Nanobody design against a bacterial BolA family transcriptional regulator

The target is a bacterial BolA family transcriptional regulator, with this sequence: MASKKLKQKIYDSLKSGYFSETTDLVDVSDGFDDLVHVVIVSRKFDGKLARERHNLIWSELTKQLSNEEWGHVSLSIGASPEDVKTL

The starting binder is a nanobody, numbered sequentially along its chain rather than by an antibody scheme: EVQLQASGGGLVQAGGSLRLSCAASGSDFIILSSAWYRQSPGKERELVAKSGPGKKWYADSVKGRFTISNDAAKNTVDLQMNSLKPEDTAVYYCNAVVTPGGVIPGENGLVWGQGTQVTVSS

Folding the sequences together gives this model.
């Protein structure tokens, strides 16, 4: 399992940065081994293709975290609020 | 489902080069990003290189020596390793984030390949 401290730092970095709206939801969970999965629900993904969402999250992670920290993020998913309702 | 197969490992003398290849196969998918990791005996898996549209990242220990590249037509992600050192000895693993037909990927969008052994002798 990934470090609780690392997961909290990833969460705080995302919520204090680009995805800082009160309606933005950020979930940080365990992946394989000590790796981390990130899911973000935000209006900023409205109308964006999967590639565009991936690029947006990738850009934010690389700005906020050290190389080692964001290197632990093996999956990042961006969803709009509408995507969640249909799930 | 998408599968990844890593290849190109082997035994090489220090200062030599190897090219690892990670081939993706399956029905109708797009690779959004990919990465190479490595694991030495008794150590945790570490990130070596990541690639996505317009961005590449390298661990400090491999900068200037390793190059990650993609071939979208062949669905491969390659790692060119030059000026190899004994400390590069490890099992190398590739992964990729994929999306079938442009659908937003869930947890099943992350695919890992089997490892390929790289051994660098002094």
């Amino acid at each position: 399992m990934a470090s609780k401290k690392l997961k909290q730092k990833i969460y705080d970095s995302l919520k204090s940065g680009y995805f800082s709206e009160t309606t933005d939801l950020v979930d940080v969970s365990d992946g394989f081994d000590d790796l981390v999965h990130v899911v973000i629900v935000s209006r900023k993904f409205d109308g964006k293709l999967a590639r565009e969402r991936h690029n947006l999250i990738w850009s934010e992670l690389t700005k906020q975290l050290s190389n080692e920290e964001w290197g632990h993020v093996s999956l990042s998913i961006g969803a709009s609020p509408e995507d969640v309702k249909t799930l | 489902e998408v599968q990844l197969q890593a290849s190109g490992g082997g035994l090489v003398q220090a200062g030599g080069s190897l090219r690892l290849s990670c081939a993706a196969s399956g029905s109708d998918f797009i690779i959004l990003s990919s990465a190479w990791y490595r694991q030495s005996p008794g150590k945790e898996r570490e990130l070596v290189a990541k690639s996505g549209p317009g961005k590449k990242w390298y661990a400090d220990s491999v900068k200037g020596r390793f190059t990650i590249s993609n071939d979208a037509a062949k669905n491969t992600v390659d790692l060119q390793m030059n000026s190899l050192k004994p400390e590069d000895t490890a099992v190398y693993y590739c992964n990729a984030v994929v999306t079938p037909g442009g659908v937003i990927p869930g947890e099943n969008g992350l695919v890992w390949g089997q490892g390929t052994q790289v051994t660098v002798s002094s």

All structures and binding effects described here come from computation, not from experiment.

Round 1 makes Pro53→Asn and Trp57→Tyr in the binder's CDR2, and the modelled interaction gets stronger. Pro53 lay against target Arg51 and Asn55, whereas Asn53 lies against Asn55 and Trp58. Tyr57 keeps an aromatic ring on target Trp70 but gives up the tryptophan's contacts with Asn67, including a hydrogen bond. These changes do not clearly explain the gain, and neither substitution can be credited alone. Both are carried forward.

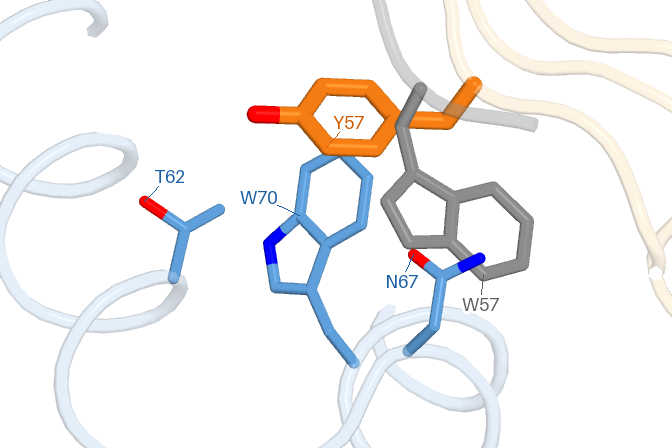
Trp57→Tyr beside target Thr62, Asn67 and Trp70, with the old side chain gray, the new one orange and target residues blue. Each close-up shows one of several predicted models, with close polar atoms joined by dashes; only those that persist from model to model count as bonds in the text.

Round 2 tries Leu110→Tyr in CDR3, which is far inferior by the score to the best design so far. The leucine rests on target Ser74 and Leu75. With tyrosine, no reliable binding arrangement emerges, so there are no new contacts to inspect. A rigid aromatic ring may be too bulky here, and leucine stays.

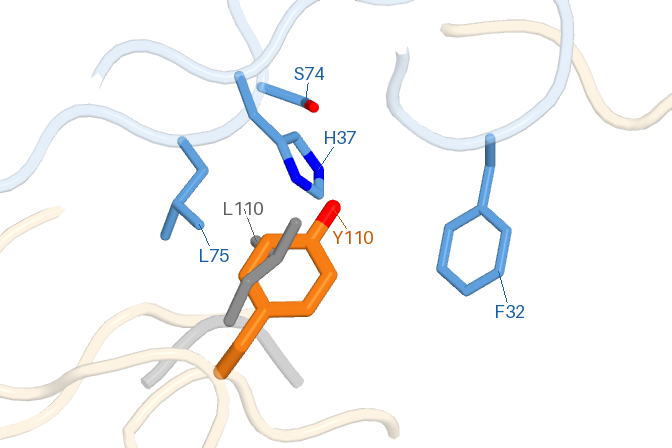
Leu110→Tyr near target Phe32, His37, Ser74 and Leu75.

Round 3 combines Ile30→Pro in CDR1, Tyr58→Thr in CDR2, and Asn95→Lys and Leu110→Ile in CDR3. The calculation strongly disfavors the set. Ile30, Tyr58 and Asn95 only graze target Arg51, Asn67 and Ser74, respectively, while Leu110 makes a fuller contact. The variant cannot be placed with confidence, and the blame cannot be divided. All four are dropped.

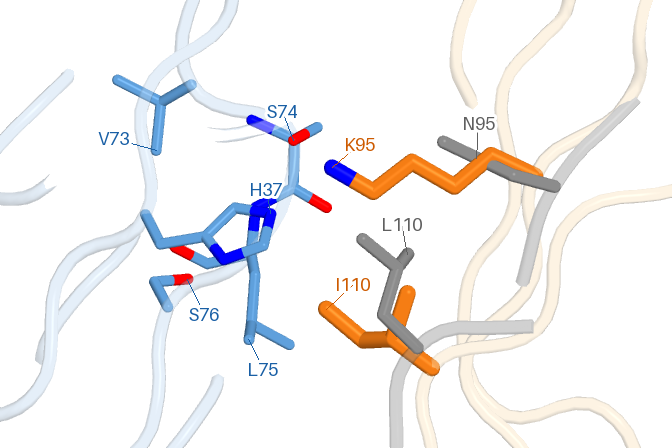
Leu110→Ile and Asn95→Lys, laid onto the earlier design's pose, with target His37, Val73, Ser74, Leu75 and Ser76.

In round 4, Leu32→Ile in CDR1 accompanies Asn95→Leu, and the modelled interaction becomes much weaker. Leu32 sits against Ala50, Arg51 and His54 on a target helix, while Asn95 hardly reaches the target. Leu32 has more contact to lose, but with two changes and no trustworthy complex, the cause remains open. Neither is kept.

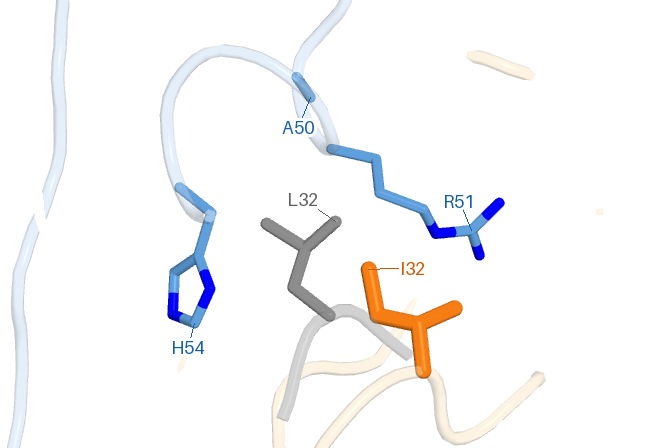
Leu32→Ile, laid onto the earlier design's pose, with target Ala50, Arg51 and His54.

Round 5 pairs Gly52→Ala in CDR2 with Glu107→Tyr in CDR3. The result is inferior by the score and is set aside. Gly52 skims target Trp58, and Glu107 donates no bulk to that region but hydrogen-bonds to target His37. Losing this carboxylate or crowding the glycine's site could each matter, although the variant's placement is too uncertain to tell.

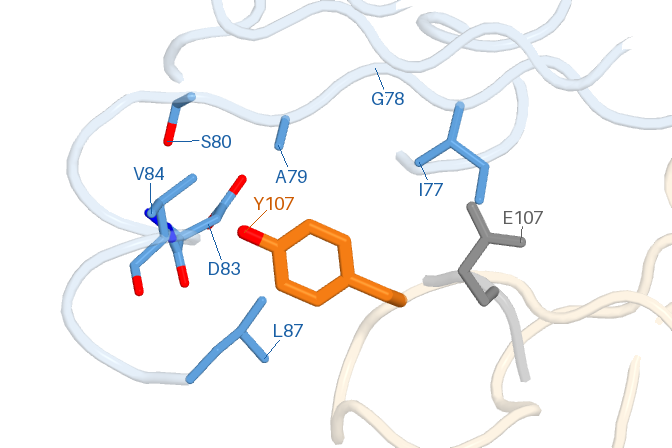
Glu107→Tyr, laid onto the earlier design's pose, with target Ile77, Gly78, Ala79, Ser80, Asp83, Val84 and Leu87.

Round 6 tests Leu32→Ile alone, and the calculation disfavors it heavily. The leucine's fit against target Ala50, Arg51 and His54 gives way to a complex that cannot be reliably modelled. Isoleucine has the same atoms as leucine but branches closer to the backbone, so shape probably matters here beyond hydrophobicity. This substitution could account for round 4 by itself, though that does not clear Asn95→Leu. Leu32 stays.

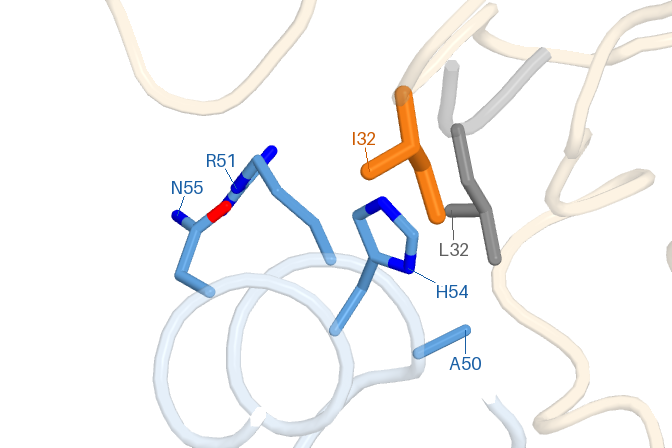
Leu32→Ile beside target Ala50, Arg51, His54 and Asn55.

Round 7 introduces Ile30→Glu, and the modelled interaction strengthens. Isoleucine only brushed target Arg51, whereas glutamate lies along it and forms a salt bridge. Pairing a negative side chain with this positive one is the likely source of the gain, and no other substitution competes for the credit. Glu30 joins the best design so far.

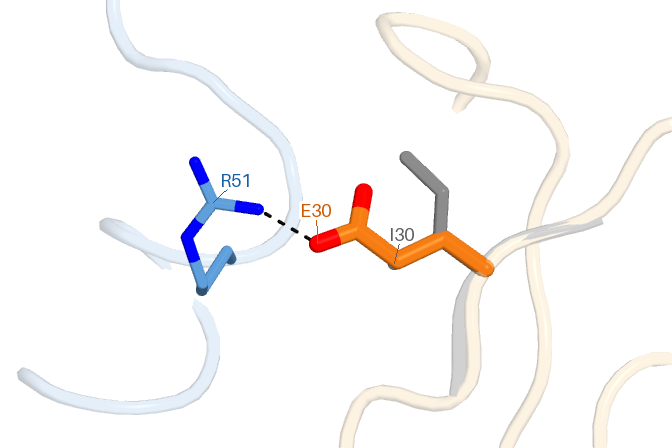
Ile30→Glu beside target Arg51.

Round 8 makes Leu110→Val, which the calculation disfavors. In the best design so far, leucine covers target His37, Ser74 and Leu75, but valine holds only Leu75. The shorter side chain apparently cannot span the site. A new salt bridge from binder Arg45 to target Asp33 does not make up the difference, and leucine is retained.

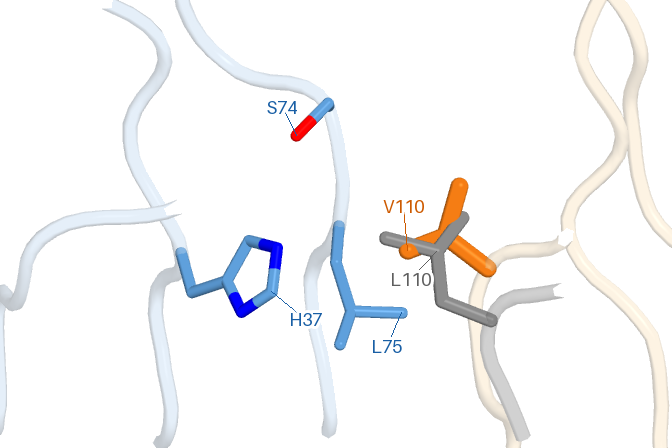
Leu110→Val with target His37, Ser74 and Leu75.

Round 9 brings Gly52→Ala together with Ile104→Arg in CDR3, and the modelled interaction weakens. Ala52 gains contact with target Trp58, but Arg104 finds no stable partner, whereas isoleucine lay on target Ala50 and Arg53. The binder also shifts, and its Ser33 loses a hydrogen bond to target His54. Charge repulsion from target Arg53 or crowding by the added methyl could contribute. Both substitutions are discarded.

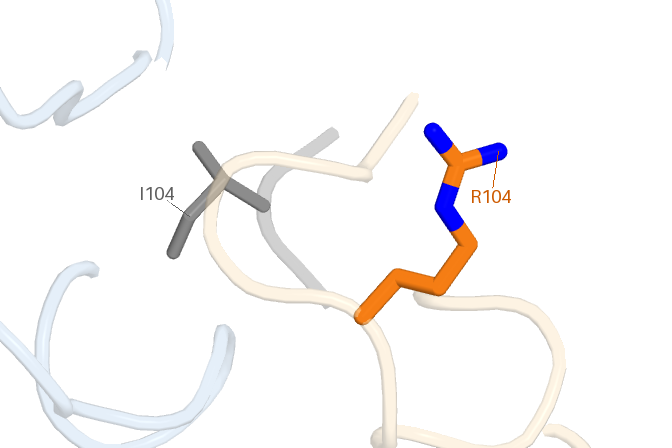
Ile104→Arg, with the old binder laid onto the new pose and no target residue close enough to draw.

Round 10 combines Lys55→Asn in CDR2 with Ile104→Arg, giving a design that is inferior by the score. Neither residue at position 55 touches the target consistently. Arg104 again leaves the isoleucine's site, this time hydrogen-bonding to target Thr86 and resting on Leu87. Arginine seems poorly suited to the patch beside target Arg53, although neither round isolates it. The pair is not kept.

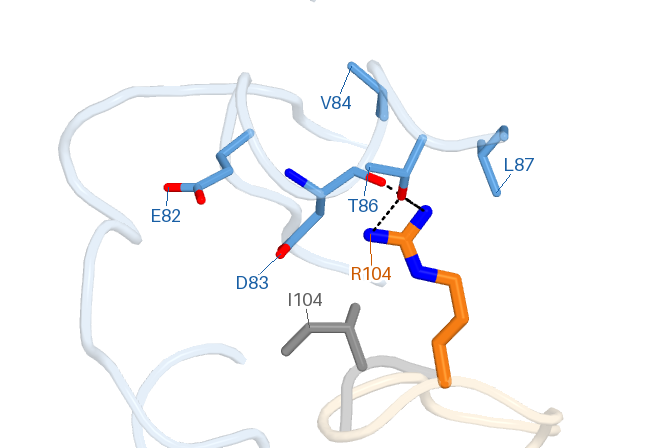
Ile104→Arg, with the old binder laid onto the new pose, near target Glu82, Asp83, Val84, Thr86 and Leu87.

Round 11 makes Lys55→Asn along with Thr99→Gly, Pro105→Ser and Asn108→Val in CDR3. The calculation favors the combination. Val108 settles on target Ile77, a hydrophobic pairing that the asparagine lacked. Ser105 makes a backbone hydrogen bond to target Arg53, where proline only grazed Ile77, and Asn55 lightly meets target Trp58. Gly99 gives up threonine's contact with target Ala50. Binder Ile104 also leaves Ala50 and Arg53, while binder Val103 bonds to Ala50 backbone to backbone. The loop seems to reseat itself, with no single substitution shown to be responsible. All four are carried forward.

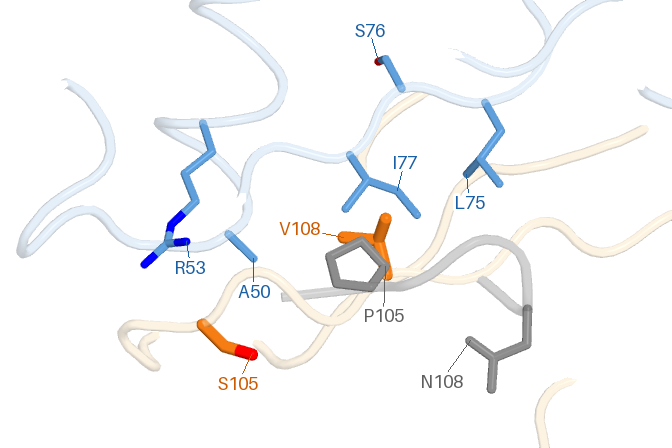
Pro105→Ser and Asn108→Val, with the old binder laid onto the new pose, near target Ala50, Arg53, Leu75, Ser76 and Ile77.

Round 12 joins Gly102→Arg in CDR3 to Leu110→Glu, and the design is superior by the score. Position 102 only skims target Leu49, before and after. Glu110 keeps contact with target Leu75, lies against His37, and hydrogen-bonds to His37 and Ser74. Its carbon stem can cover a hydrophobic neighbor while its tip accepts hydrogen bonds, which makes it the likelier contributor, though the two are not separated. Both are kept, even though the backbone bonds from binder Val103 and Ser105 disappear.

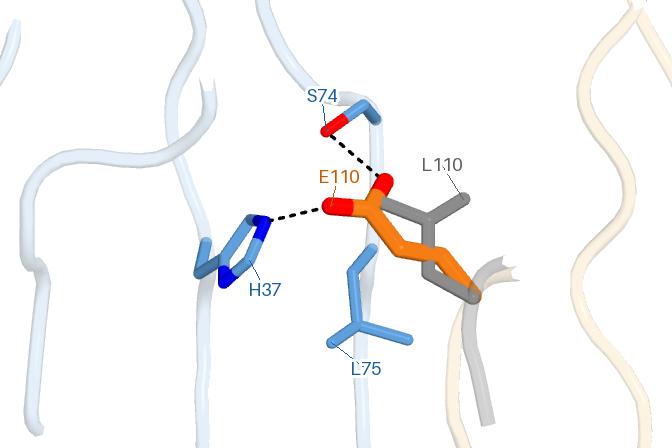
Leu110→Glu with target His37, Ser74 and Leu75.

With Lys50→Thr in CDR2 and Pro100→Leu in CDR3, round 13 yields a far weaker modelled interaction. Lys50 stretches along target Trp58 and Trp70 and hydrogen-bonds to the backbone of Trp70 and Val73. Threonine only skims target Trp70 and Gly71, and Leu100 loses the proline's contact with target Ala50. Removing the lysine's long reach is the more obvious damage, but it is not tested alone. Both are rejected.

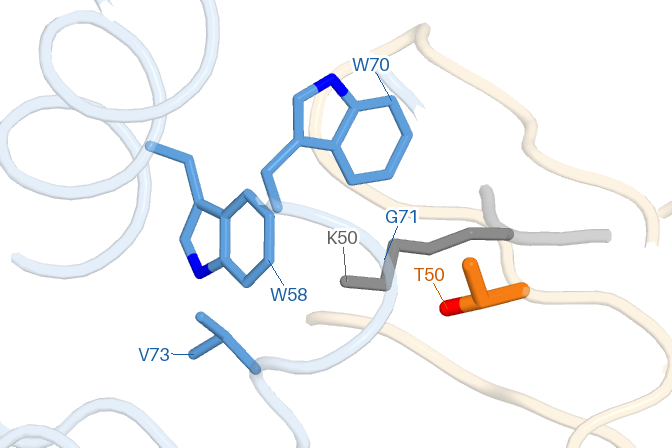
Lys50→Thr with target Trp58, Trp70, Gly71 and Val73.

Round 14 tries Glu110→Asn, and the result is much inferior by the score. Asparagine keeps only the contact with target Leu75, losing the hydrogen bonds to His37 and Ser74. It is polar, but shorter than glutamate and uncharged. Polarity alone is evidently insufficient, and the site probably needs the glutamate's reach, its charge or both. Glu110 stays.

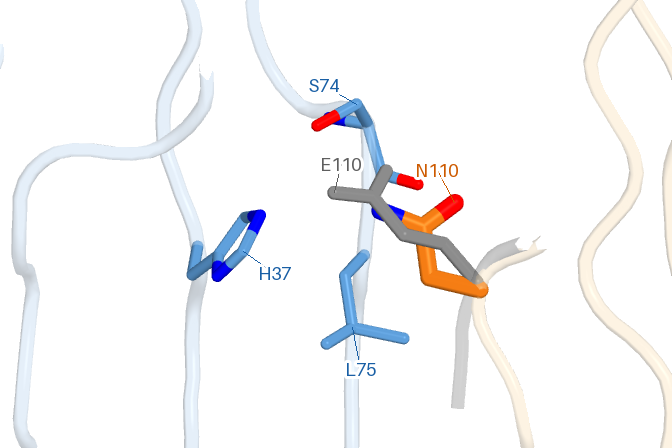
Glu110→Asn with target His37, Ser74 and Leu75.

Round 15 makes Gly101→Arg in CDR3, and the modelled interaction is essentially unchanged. Neither residue has a lasting contact with the target, and elsewhere one backbone hydrogen bond is traded for another. The added side chain probably faces solvent, and it is not adopted.

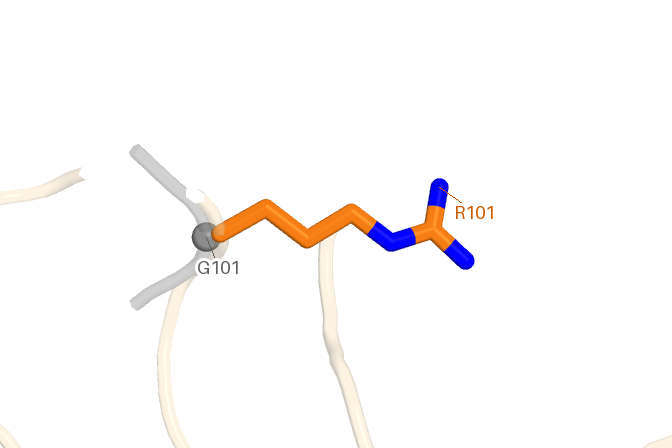
Gly101→Arg, with no target residue close enough to draw.

Round 16 combines Ser33→Glu in CDR1, Asn53→Ala, Ile104→Tyr and Gly109→Ala in CDR3, a set that the calculation strongly disfavors. Glu33 touches target His54 and Trp58 but lacks the serine's hydrogen bond to His54. Ala53 loosens the contacts with target Asn55 and Trp58, and binder Lys50 loses its bond to the Trp70 backbone. Tyr104 extends the isoleucine's contact with target Gly47 to Lys48 and Leu49, while position 109 still only brushes Leu75. The losses around target His54 and Trp58 may outweigh that extra coverage. None of the four is kept.

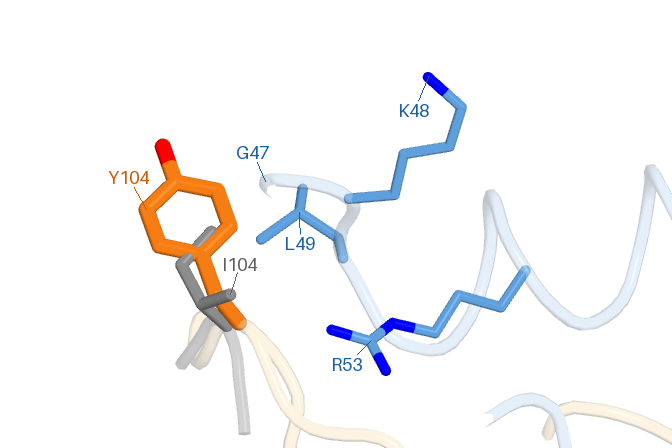
Ile104→Tyr with target Gly47, Lys48, Leu49 and Arg53.

In round 17, Ser33→Tyr is combined with Val97→Phe, Pro100→Asn and Ile104→Trp in CDR3, and the modelled interaction weakens sharply. Ser33 and Val97 both meet target His54, while Pro100 rests on target Ala50 and Ile104 on Gly47. Two added rings near His54 could overcrowd it, but without a dependable complex this is conjecture. The best design so far stands.

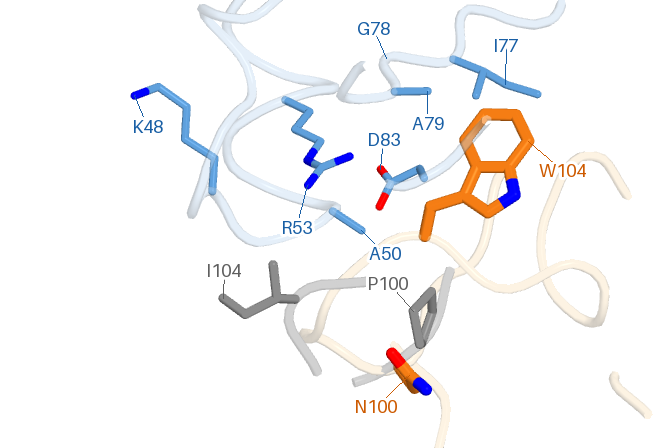
Ile104→Trp and Pro100→Asn, laid onto the earlier design's pose, with target Lys48, Ala50, Arg53, Ile77, Gly78, Ala79 and Asp83.

Round 18 pairs Asn55→Glu with Glu110→Val and is inferior by the score. Glu55 gains a hydrogen bond to target Trp58, where asparagine had no stable contact. Val110 holds only target Leu75, as in round 8, and loses the bonds to His37 and Ser74. That loss plausibly dominates, leaving the value of Glu55 unknown. Neither is retained.

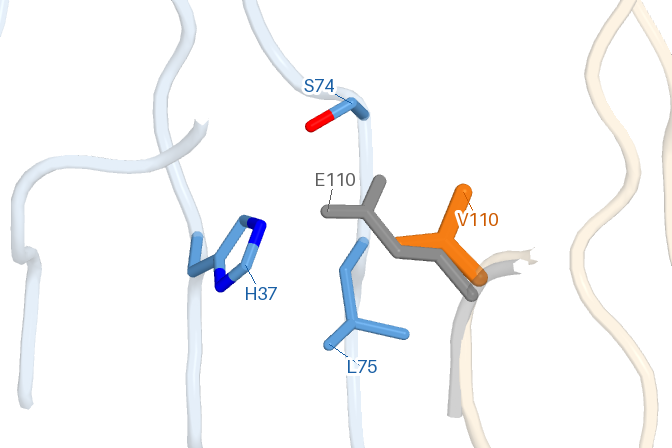
Glu110→Val with target His37, Ser74 and Leu75.

Round 19 makes Val97→Leu, and the modelled interaction gets much weaker. Valine touches both target His54 and Leu75, but leucine touches only Leu75. Binder Pro100 also slips off target Ala50, and binder Glu110 no longer lies against His37. One extra carbon and a different branch point seem enough to disturb a close fit, so valine stays.

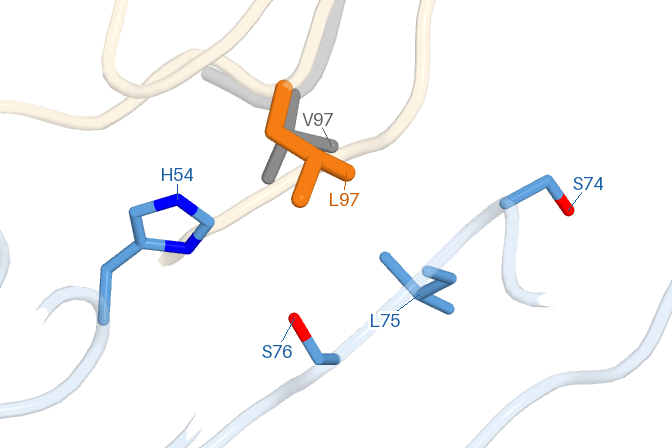
Val97→Leu with target His54, Ser74, Leu75 and Ser76.

The best design overall comes from round 12 and is far superior by the score to the starting nanobody, although its predicted interface is only moderately confident. It carries Ile30→Glu, Pro53→Asn, Lys55→Asn, Trp57→Tyr, Thr99→Gly, Gly102→Arg, Pro105→Ser, Asn108→Val and Leu110→Glu.

Its sequence is: EVQLQASGGGLVQAGGSLRLSCAASGSDFEILSSAWYRQSPGKERELVAKSGNGNKYYADSVKGRFTISNDAAKNTVDLQMNSLKPEDTAVYYCNAVVGPGRVISGEVGEVWGQGTQVTVSS

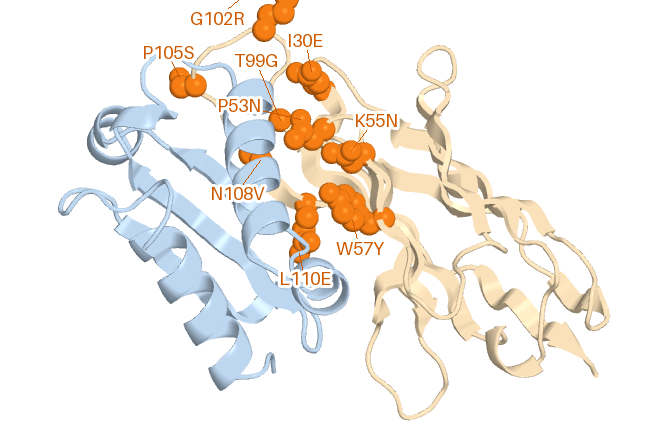
The whole final complex, with the target pale blue, the binder pale orange and the side chains that differ from the start as orange spheres.

Against this target, the predictions favor precise shapes paired with well-placed charges. Single substitutions give the firmest evidence. They support a binder glutamate at 30 facing target Arg51, a leucine at 32 against Ala50, Arg51 and His54, and a compact valine at 97 touching His54 and Leu75. At binder position 110, they support a side chain that spans target His37, Ser74 and Leu75, with glutamate adding hydrogen bonds.

Less directly, the predictions favor a small hydrogen-bonding residue at binder position 33 beside target His54, a long lysine at 50 and an aromatic at 57 against target Trp58 and Trp70, an asparagine at 53 against Asn55 and Trp58, and a hydrophobic residue at 108 on Ile77. Binder framework residues Arg45 and Trp112 complete the interface at target Phe32.

The calculations argue against isoleucine at binder position 32, leucine at 97, and either short side chains or tyrosine at 110. They also count, more tentatively, against shortening binder Lys50 or placing arginine at 104, and they show no benefit from an arginine at 101, where it finds no partner.